# Variants of a nanobody against a DUF1918 domain-containing protein

The target was a DUF1918 domain-containing protein from Actinomycetes.

Target sequence: MRAHVGDWLVVESRHLDEHVRRGRIVRMDHPDGTPPYVVHWTEDDRETLFFPGPETHVQPEERVRHTA

Starting nanobody, numbered sequentially along the chain: EVQLVESGGGLVQPGGSLRLSCAASGRTFSDLVMAWYRQAPGKGRELVAGIGPGGRTAYADSVKGRFTISRDNAKNTLYLQMNSLRPEDTAVYYCAAGEYSRDGFVIALGDDNDYWGQGTLVTVSS

This is the structural model for those sequences.
């Protein structure tokens, strides 16, 4: 997995009653964009170190500016 | 289910070195995300270093270049090599682990980690 500062991470749940978590990458320890990442979580407004698993997806910065 | 036992803390002079160990028992070690935290007197806890299942590491800026996190899967042991120690490194150091879960390899930085050690005191003083 590779990502950039400003990208979103979406941590999905396989259970219907668990919350999907969303966080923005605010810093990276590795210049090549590989994990782990320092993530600012929307849910609780905290910054944490995060090692993504297979259920985590990178979502590029989500804006209407992305056009063909 | 997993027990974490820290060792290697003690009194050391500034500029000295110390190696902390955290022995894990109970299950396959290679499936864990592991980390070292520390808590200085009168301060909140801080993440020192983390290591993921693929051997990927991260360090707090305050320790980069001086500390090295590593693990030995054959011995089920996590290490923290601390070099060029300073008085500000004085703290209780904690080993923590999280197993692979549905949310990935999350080191909970304020909430639940699956497993914690009891801590080992490191004092850096003349």
């Amino acid at each position: 997995m590779r990502a950039h500062v400003g990208d979103w991470l979406v941590v999905e749940s396989r259970h219907l009653d668990e919350h999907v978590r969303r966080g923005r990458i605010v810093r990276m320890d590795h210049p090549d964009g590989t994990p782990p990442y320092v993530v600012h979580w929307t849910e609780d407004d905290r910054e944490t170190l995060f090692f993504p698993g297979p259920e985590t997806h990178v979502q590029p910065e989500e804006r209407v500016r992305h056009t063909a | 289910e997993v027990q974490l036992v820290e060792s290697g803390g003690g009194l050391v002079q500034p500029g000295g070195s110390l190696r902390l160990s955290c022995a894990a028992s109970g299950r396959t070690f290679s499936d864990l995300v592991m980390a070292w935290y520390r808590q200085a007197p009168g301060k909140g806890r801080e993440l020192v270093a983390g290591i993921g299942p693929g051997g990927r590491t991260a360090y707090a800026d305050s320790v980069k270049g001086r500390f090295t996190i590593s693990r030995d899967n054959a011995k089920n042991t996590l290490y923290l090599q601390m070099n060029s120690l300073r008085p500000e490194d004085t703290a209780v150091y904690y080993c923590a682990a999280g197993e692979y879960s549905r949310d990935g390899f999350v080191i909970a930085l304020g909430d639940d980690n699956d497993y914690w050690g009891q801590g080992t005191l490191v004092t850096v003083s003349s």

All structures and outcomes here were computed, by comparing predicted interfaces, and none was measured.

## R102S

The first variant replaced R102, in the binder's CDR3, with serine. The starting design could not be placed reliably on the target, so the arginine had no assignable partners. Predicted affinity stayed about level, and the start remained the current lead. The serine variant was also poorly placed, leaving no contacts to interpret.

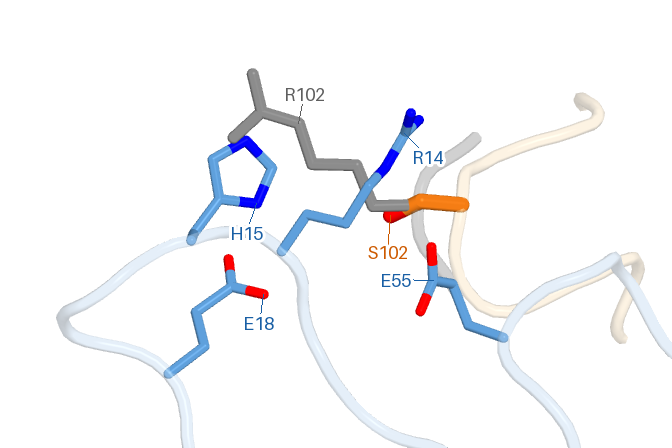
R102S, with the old side chain in gray, the new one in orange, and target R14, H15, E18 and E55 in blue. Here and below, any dashes link polar atoms that lie close in one sampled model; some don't hold up in repeat predictions, and the text doesn't count them.

## I107M

Further along CDR3, I107, whose contacts were likewise undefined, became a longer and more flexible methionine. Introduced into this binder, I107M had essentially no effect on predicted binding and was not kept. The complex still had no dependable geometry.

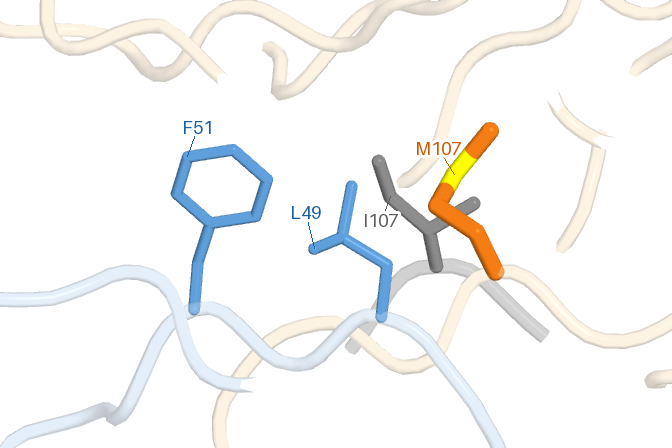
I107M with target L49 and F51.

## I107V

The same isoleucine, still without clear partners, was shortened by one carbon to valine. Modelled engagement of the target persisted about unchanged, and the start stayed the current lead. With the docking still uncertain, this said little about what position 107 would prefer in a formed interface.

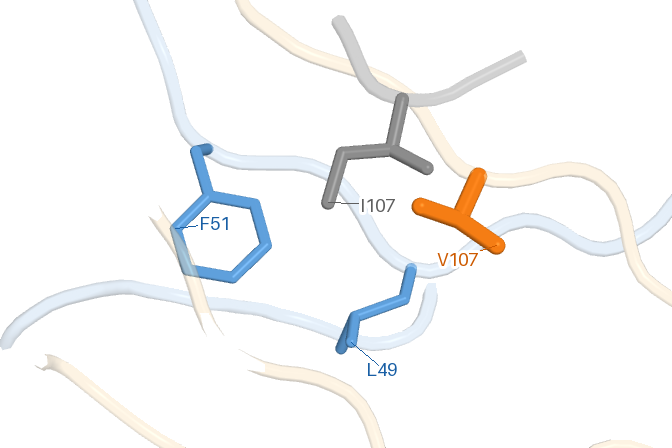
I107V beside target L49 and F51.

## V106M

Next, the neighboring CDR3 residue V106, also unplaced against the target, was changed to methionine. V106M made no appreciable difference to predicted binding and was set aside. This time contacts could be read: the methionine lay against target W41, T48 and F50. A nonpolar side chain suits such a largely aromatic patch, but the contact brought no evident advantage.

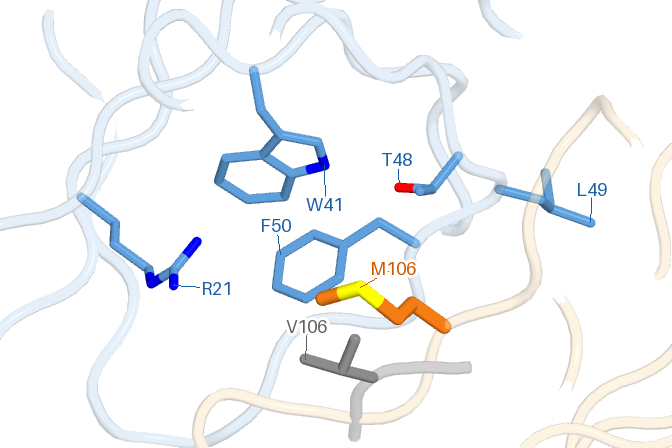
V106M with target R21, W41, T48, L49 and F50.

## G50L

In CDR2, G50 had no defined contacts in the starting design and was replaced by leucine. Predicted affinity worsened, so the glycine stayed. Neither version docked convincingly, and the contacts therefore offered no explanation.

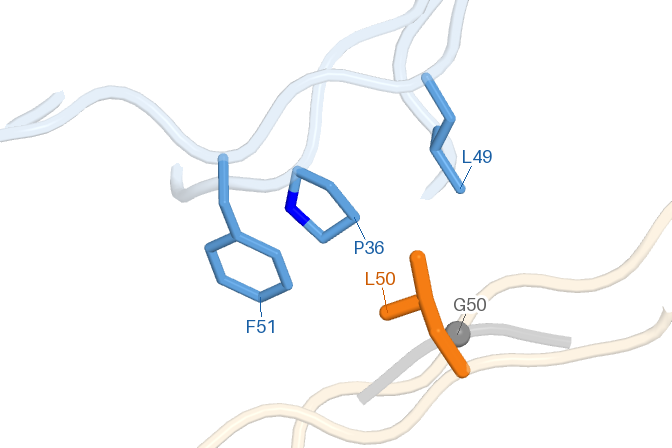
G50L with target P36, L49 and F51.

## D103G

Back in CDR3, D103, another residue without assignable partners, gave up its side chain to become glycine. In this binder, D103G was predicted to improve binding greatly, and the variant became the current lead.

The complex now had a well-defined arrangement, in which the backbone of binder G103 hydrogen-bonded to the backbone of target G53 and to target T56. Glycine allows a close approach and backbone angles that other residues find costly. It probably let the loop settle where aspartate's bulk or charge had been in the way.

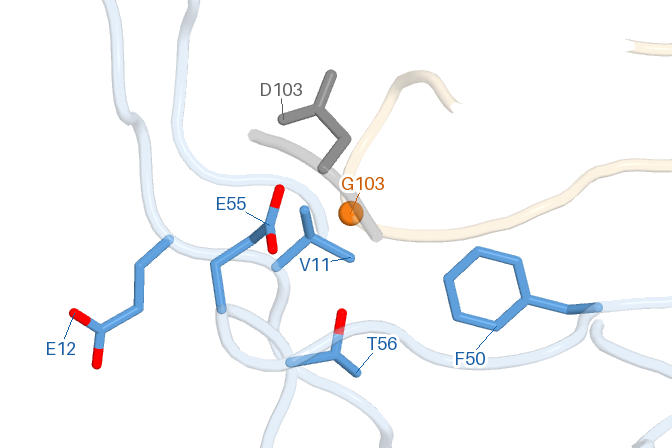
D103G among target V11, E12, F50, E55 and T56.

## A58L

With G103 carried forward, CDR2 residue A58, which rested against target D29 and L49, was enlarged to leucine. Computed engagement of the target held about steady, and the edit was not adopted.

The leucine kept those partners and reached target R27 and V38 as well. Elsewhere, binder R102 gained a hydrogen bond to the backbone of target H19, and binder L109 met target V38 and L49. There was apparently room for a larger residue, but a longer list of contacts did not amount to a better design.

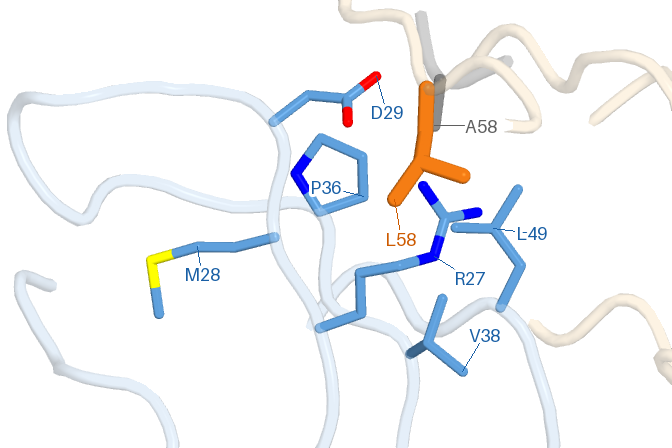
A58L with target R27, M28, D29, P36, V38 and L49.

## R56Y

Tyrosine was substituted for CDR2 residue R56, which lay against target H30 and F51 and hydrogen-bonded to target T34 and the backbone of P35. R56Y weakened predicted binding and was dropped.

The tyrosine touched target P35 and F51 but reproduced none of the arginine's hydrogen bonds. Binder A58 picked up target P36, while the backbone bond between binder L109 and target E47 disappeared. A rigid ring may have fitted this target loop less comfortably than a flexible chain.

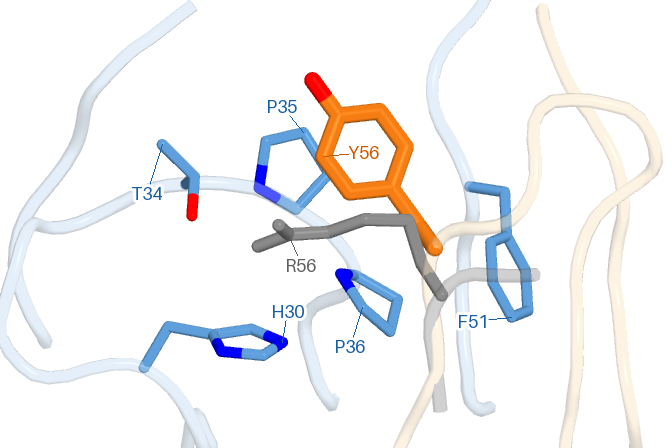
R56Y beside target H30, T34, P35, P36 and F51.

## G50L again

Leucine was tried at binder position 50 once more, now in the current lead, where the glycine only grazed target L49. Predicted affinity fell sharply, and G50 was retained.

The leucine pressed against target P36 and L49, and binder A58 lost its own contact with L49. The likely reading is that the new side chain acted as a wedge, making its contacts at the expense of the surrounding fit.

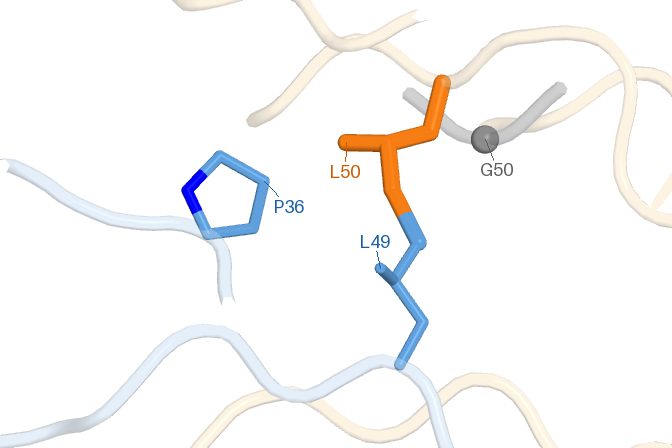
G50L next to target P36 and L49.

## R56S

Binder R56 was next cut back to serine, removing the side chain that had met target H30 and F51 and bonded to T34 and the P35 backbone. Introduced into the current lead, R56S had little effect on modelled binding, and the arginine stayed.

The serine merely brushed target P35, P36 and F51, and binder L109 again lost its backbone bond to target E47. Both that bond and the arginine's network thus seemed dispensable. The penalty for tyrosine more plausibly came from accommodating the ring than from losing hydrogen bonds.

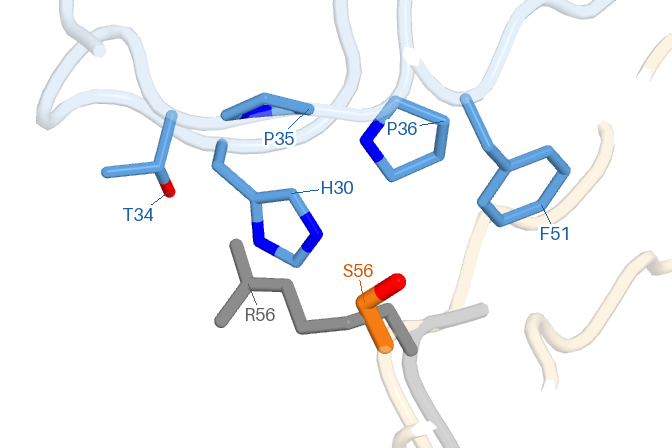
R56S with target H30, T34, P35, P36 and F51.

## G104H

CDR3 residue G104, in light contact with target F50, F51, P52 and G53, was changed to histidine. Predicted engagement of the target waned severely, and the edit was discarded.

The variant could no longer be placed with confidence. The glycine's faint contacts probably reflected a backbone passing very near the target, with no space for an imidazole ring, although a need for glycine's backbone angles would also fit.

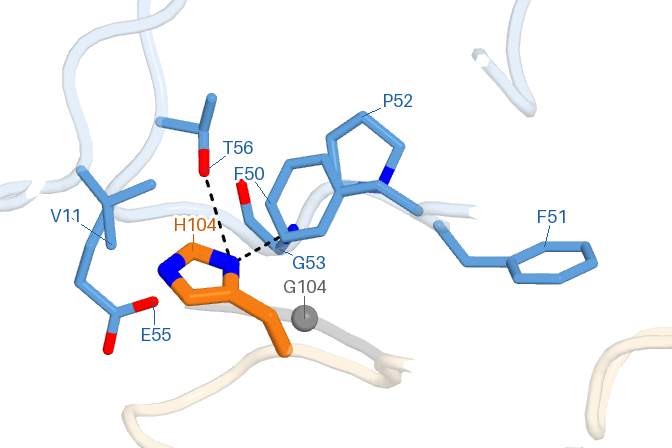
G104H among target V11, F50, F51, P52, G53, E55 and T56.

## I107T

Threonine replaced binder I107, which in the current lead paired its backbone with that of target L49 and also leaned against that residue. I107T greatly weakened predicted binding, so the isoleucine was kept.

The backbone hydrogen bond survived, but the packing did not. Binder Y100 also lost its packing against target E55, and binder L109 lost both its backbone bond and its packing with target E47, while binder A108 gained target T48. Threonine branches like isoleucine but is smaller and polar, suggesting that this position needed to offer L49 a hydrophobic surface once the loop was seated.

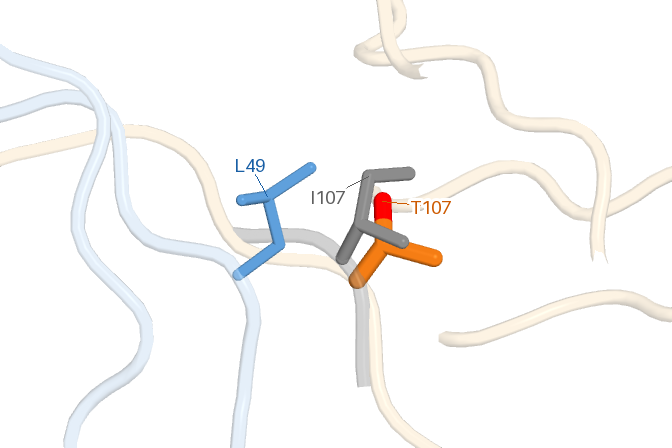
I107T beside target L49.

## F105M

CDR3 residue F105, which shared a backbone hydrogen bond with target F51 and lay against it, became methionine. Affinity was predicted to worsen, and the current lead stood.

Methionine preserved both kinds of contact, so the contacts alone did not explain the loss. A flat, rigid ring may simply have been a better partner for the target's phenylalanine than a thin, mobile chain.

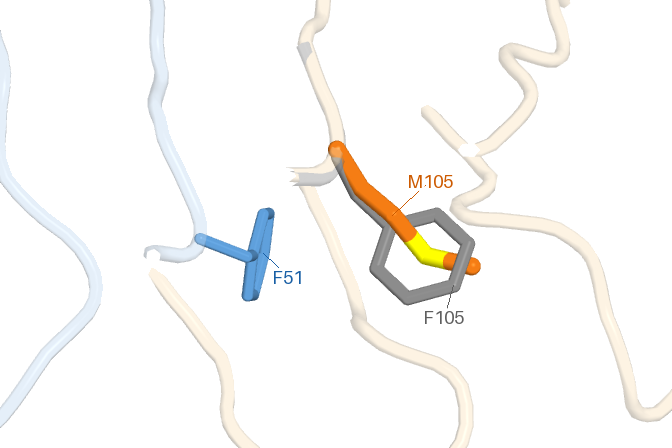
F105M with target F51.

## I51T

In CDR2, binder I51, which made only glancing contact with target F51, was changed to threonine. In this binder, I51T badly impaired predicted binding and was not carried forward.

The threonine touched F51 just as lightly. Further off, binder Y100 lost its packing against target E55, binder R102 gained a hydrogen bond to the backbone of target H19, and binder D112 met target R46. These shifts hardly accounted for so large a drop. This isoleucine usually faces into the nanobody fold, so it may have been supporting the binding loops from behind.

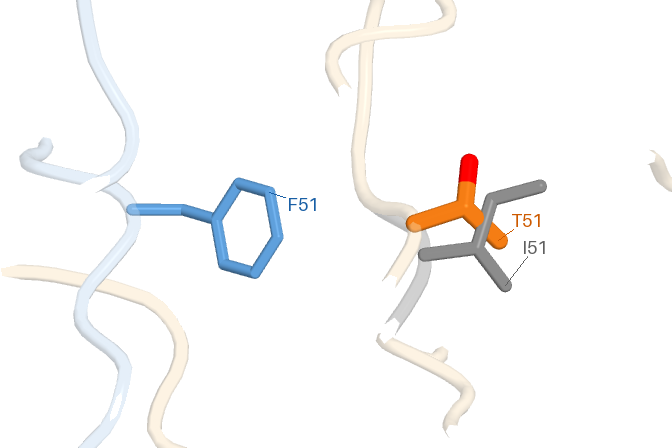
Binder edit I51T next to target F51.

## V106E

Glutamate was placed at CDR3 position 106, where valine had been resting on target T48 and F50. Modelled engagement of the target intensified, and D103G+V106E became the current lead.

The glutamate kept that packing and added a salt bridge to target R21 and a hydrogen bond to T48. The backbone of binder R102 also bonded to R21, and binder L109 settled against target V38 and L49. Glutamate probably suited this mixed surface because its methylenes could cover the nonpolar part while its carboxylate reached the arginine. Methionine had offered no such charge, though it was tried only in the starting design.

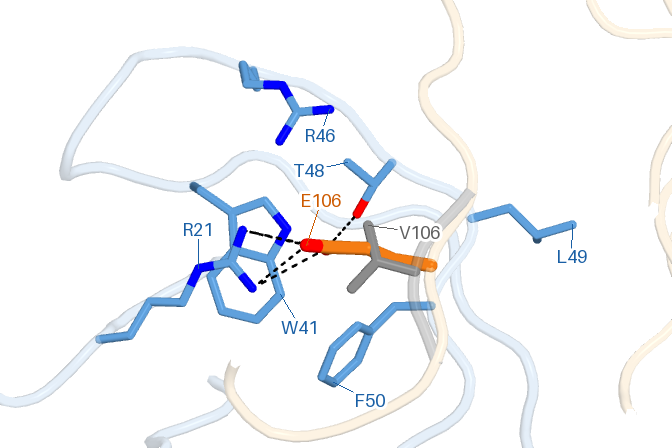
V106E among target R21, W41, R46, T48, L49 and F50.

## G50A

Binder G50, still just within reach of target L49, was given a methyl group by conversion to alanine. G50A left predicted binding about the same and was not adopted.

The alanine also only skimmed L49, and binder L109 drew away from target T48 and L49 at no apparent cost. Taken with the leucine variants, this suggested a size limit, with room for a methyl group but not for a bulky side chain.

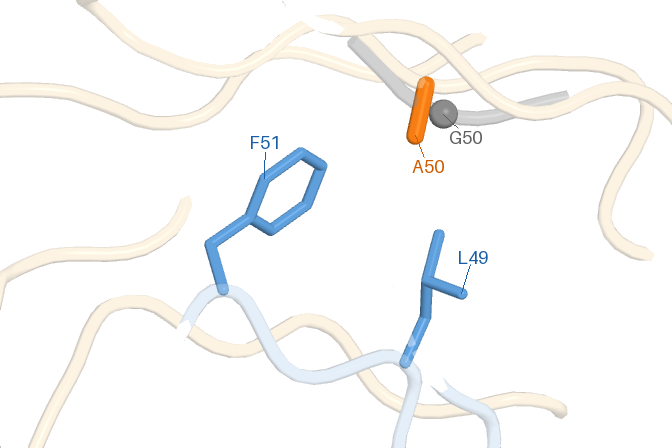
G50A with target L49 and F51.

## I107L

Binder I107 was exchanged for its isomer, leucine. In the current lead, the isoleucine held its backbone bond to target L49 but no longer packed against it. Predicted affinity improved, and I107L joined the current lead.

Leucine retained the bond and restored the packing, while binder L109 gave up its own contact with L49. Moving the branch one carbon outward probably presented the hydrophobic bulk better. That agreed with the threonine result, and the neutral methionine and valine variants had been made before the loop had a defined seat.

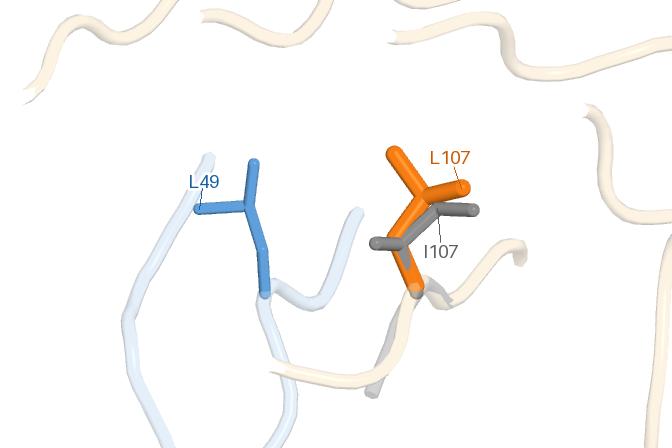
I107L next to target L49.

## Y100A

CDR3 residue Y100, which lay over target G53 and E55 and hydrogen-bonded to E55, was truncated to alanine. Introduced into this binder, Y100A impaired predicted binding, and the tyrosine was kept.

The alanine made no persistent contact with the target. Binder F105 also lost its packing against target F51, although binder R102 gained target E18. The tyrosine seemed both to grip the target loop and to help steady the adjoining stretch of CDR3.

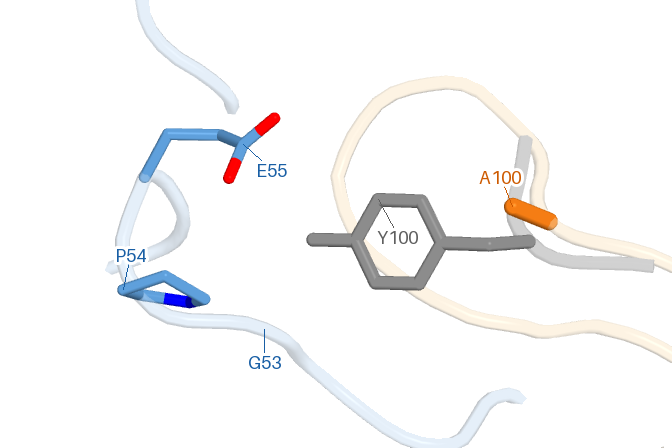
Y100A with target G53, P54 and E55.

## D103G+V106E+I107L

The best design overall was D103G+V106E+I107L, which had a confidently modelled interface and was predicted to bind far better than the start.

Final sequence: EVQLVESGGGLVQPGGSLRLSCAASGRTFSDLVMAWYRQAPGKGRELVAGIGPGGRTAYADSVKGRFTISRDNAKNTLYLQMNSLRPEDTAVYYCAAGEYSRGGFELALGDDNDYWGQGTLVTVSS

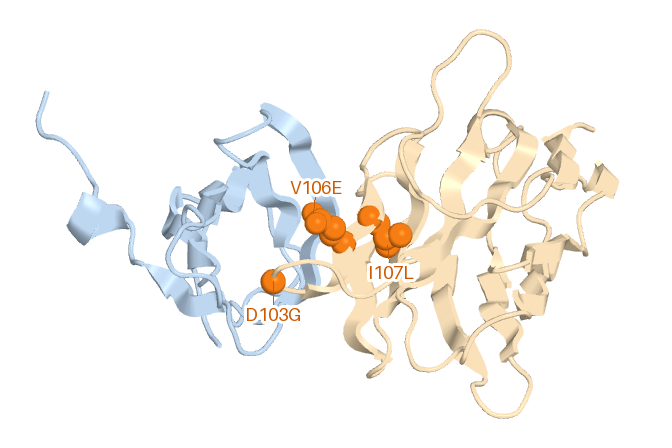
The whole final complex, with the target in pale blue, the binder in pale orange, and the side chains changed by D103G+V106E+I107L as orange spheres.

## What this target wants from a binder

The predictions favored a CDR3 that ran along a target strand, with the backbones of binder F105 and L107 paired to target F51 and L49. Just ahead of that stretch they favored glycine at binder positions 103 and 104, apparently for a close approach to target G53 and T56.

Among binder side chains, the preferred set was tyrosine at 100 for target E55, an aromatic ring at 105 for target F51, glutamate at 106 for target R21 and T48, and hydrophobic leucine at 107 for target L49. In the final model, binder V33 and L47 also covered target F51 and L49, respectively, and binder K64 and D112 formed salt bridges with target D29 and R46, though no variant tested these positions.

In CDR2, the predictions favored a small residue at 50 and isoleucine at 51, and they tolerated serine at 56 or leucine at 58 without rewarding either. They argued most strongly against aspartate at 103, bulk at 50 or 104, and polar threonine at 51 or 107, and less strongly against tyrosine at 56, alanine at 100 and methionine at 105.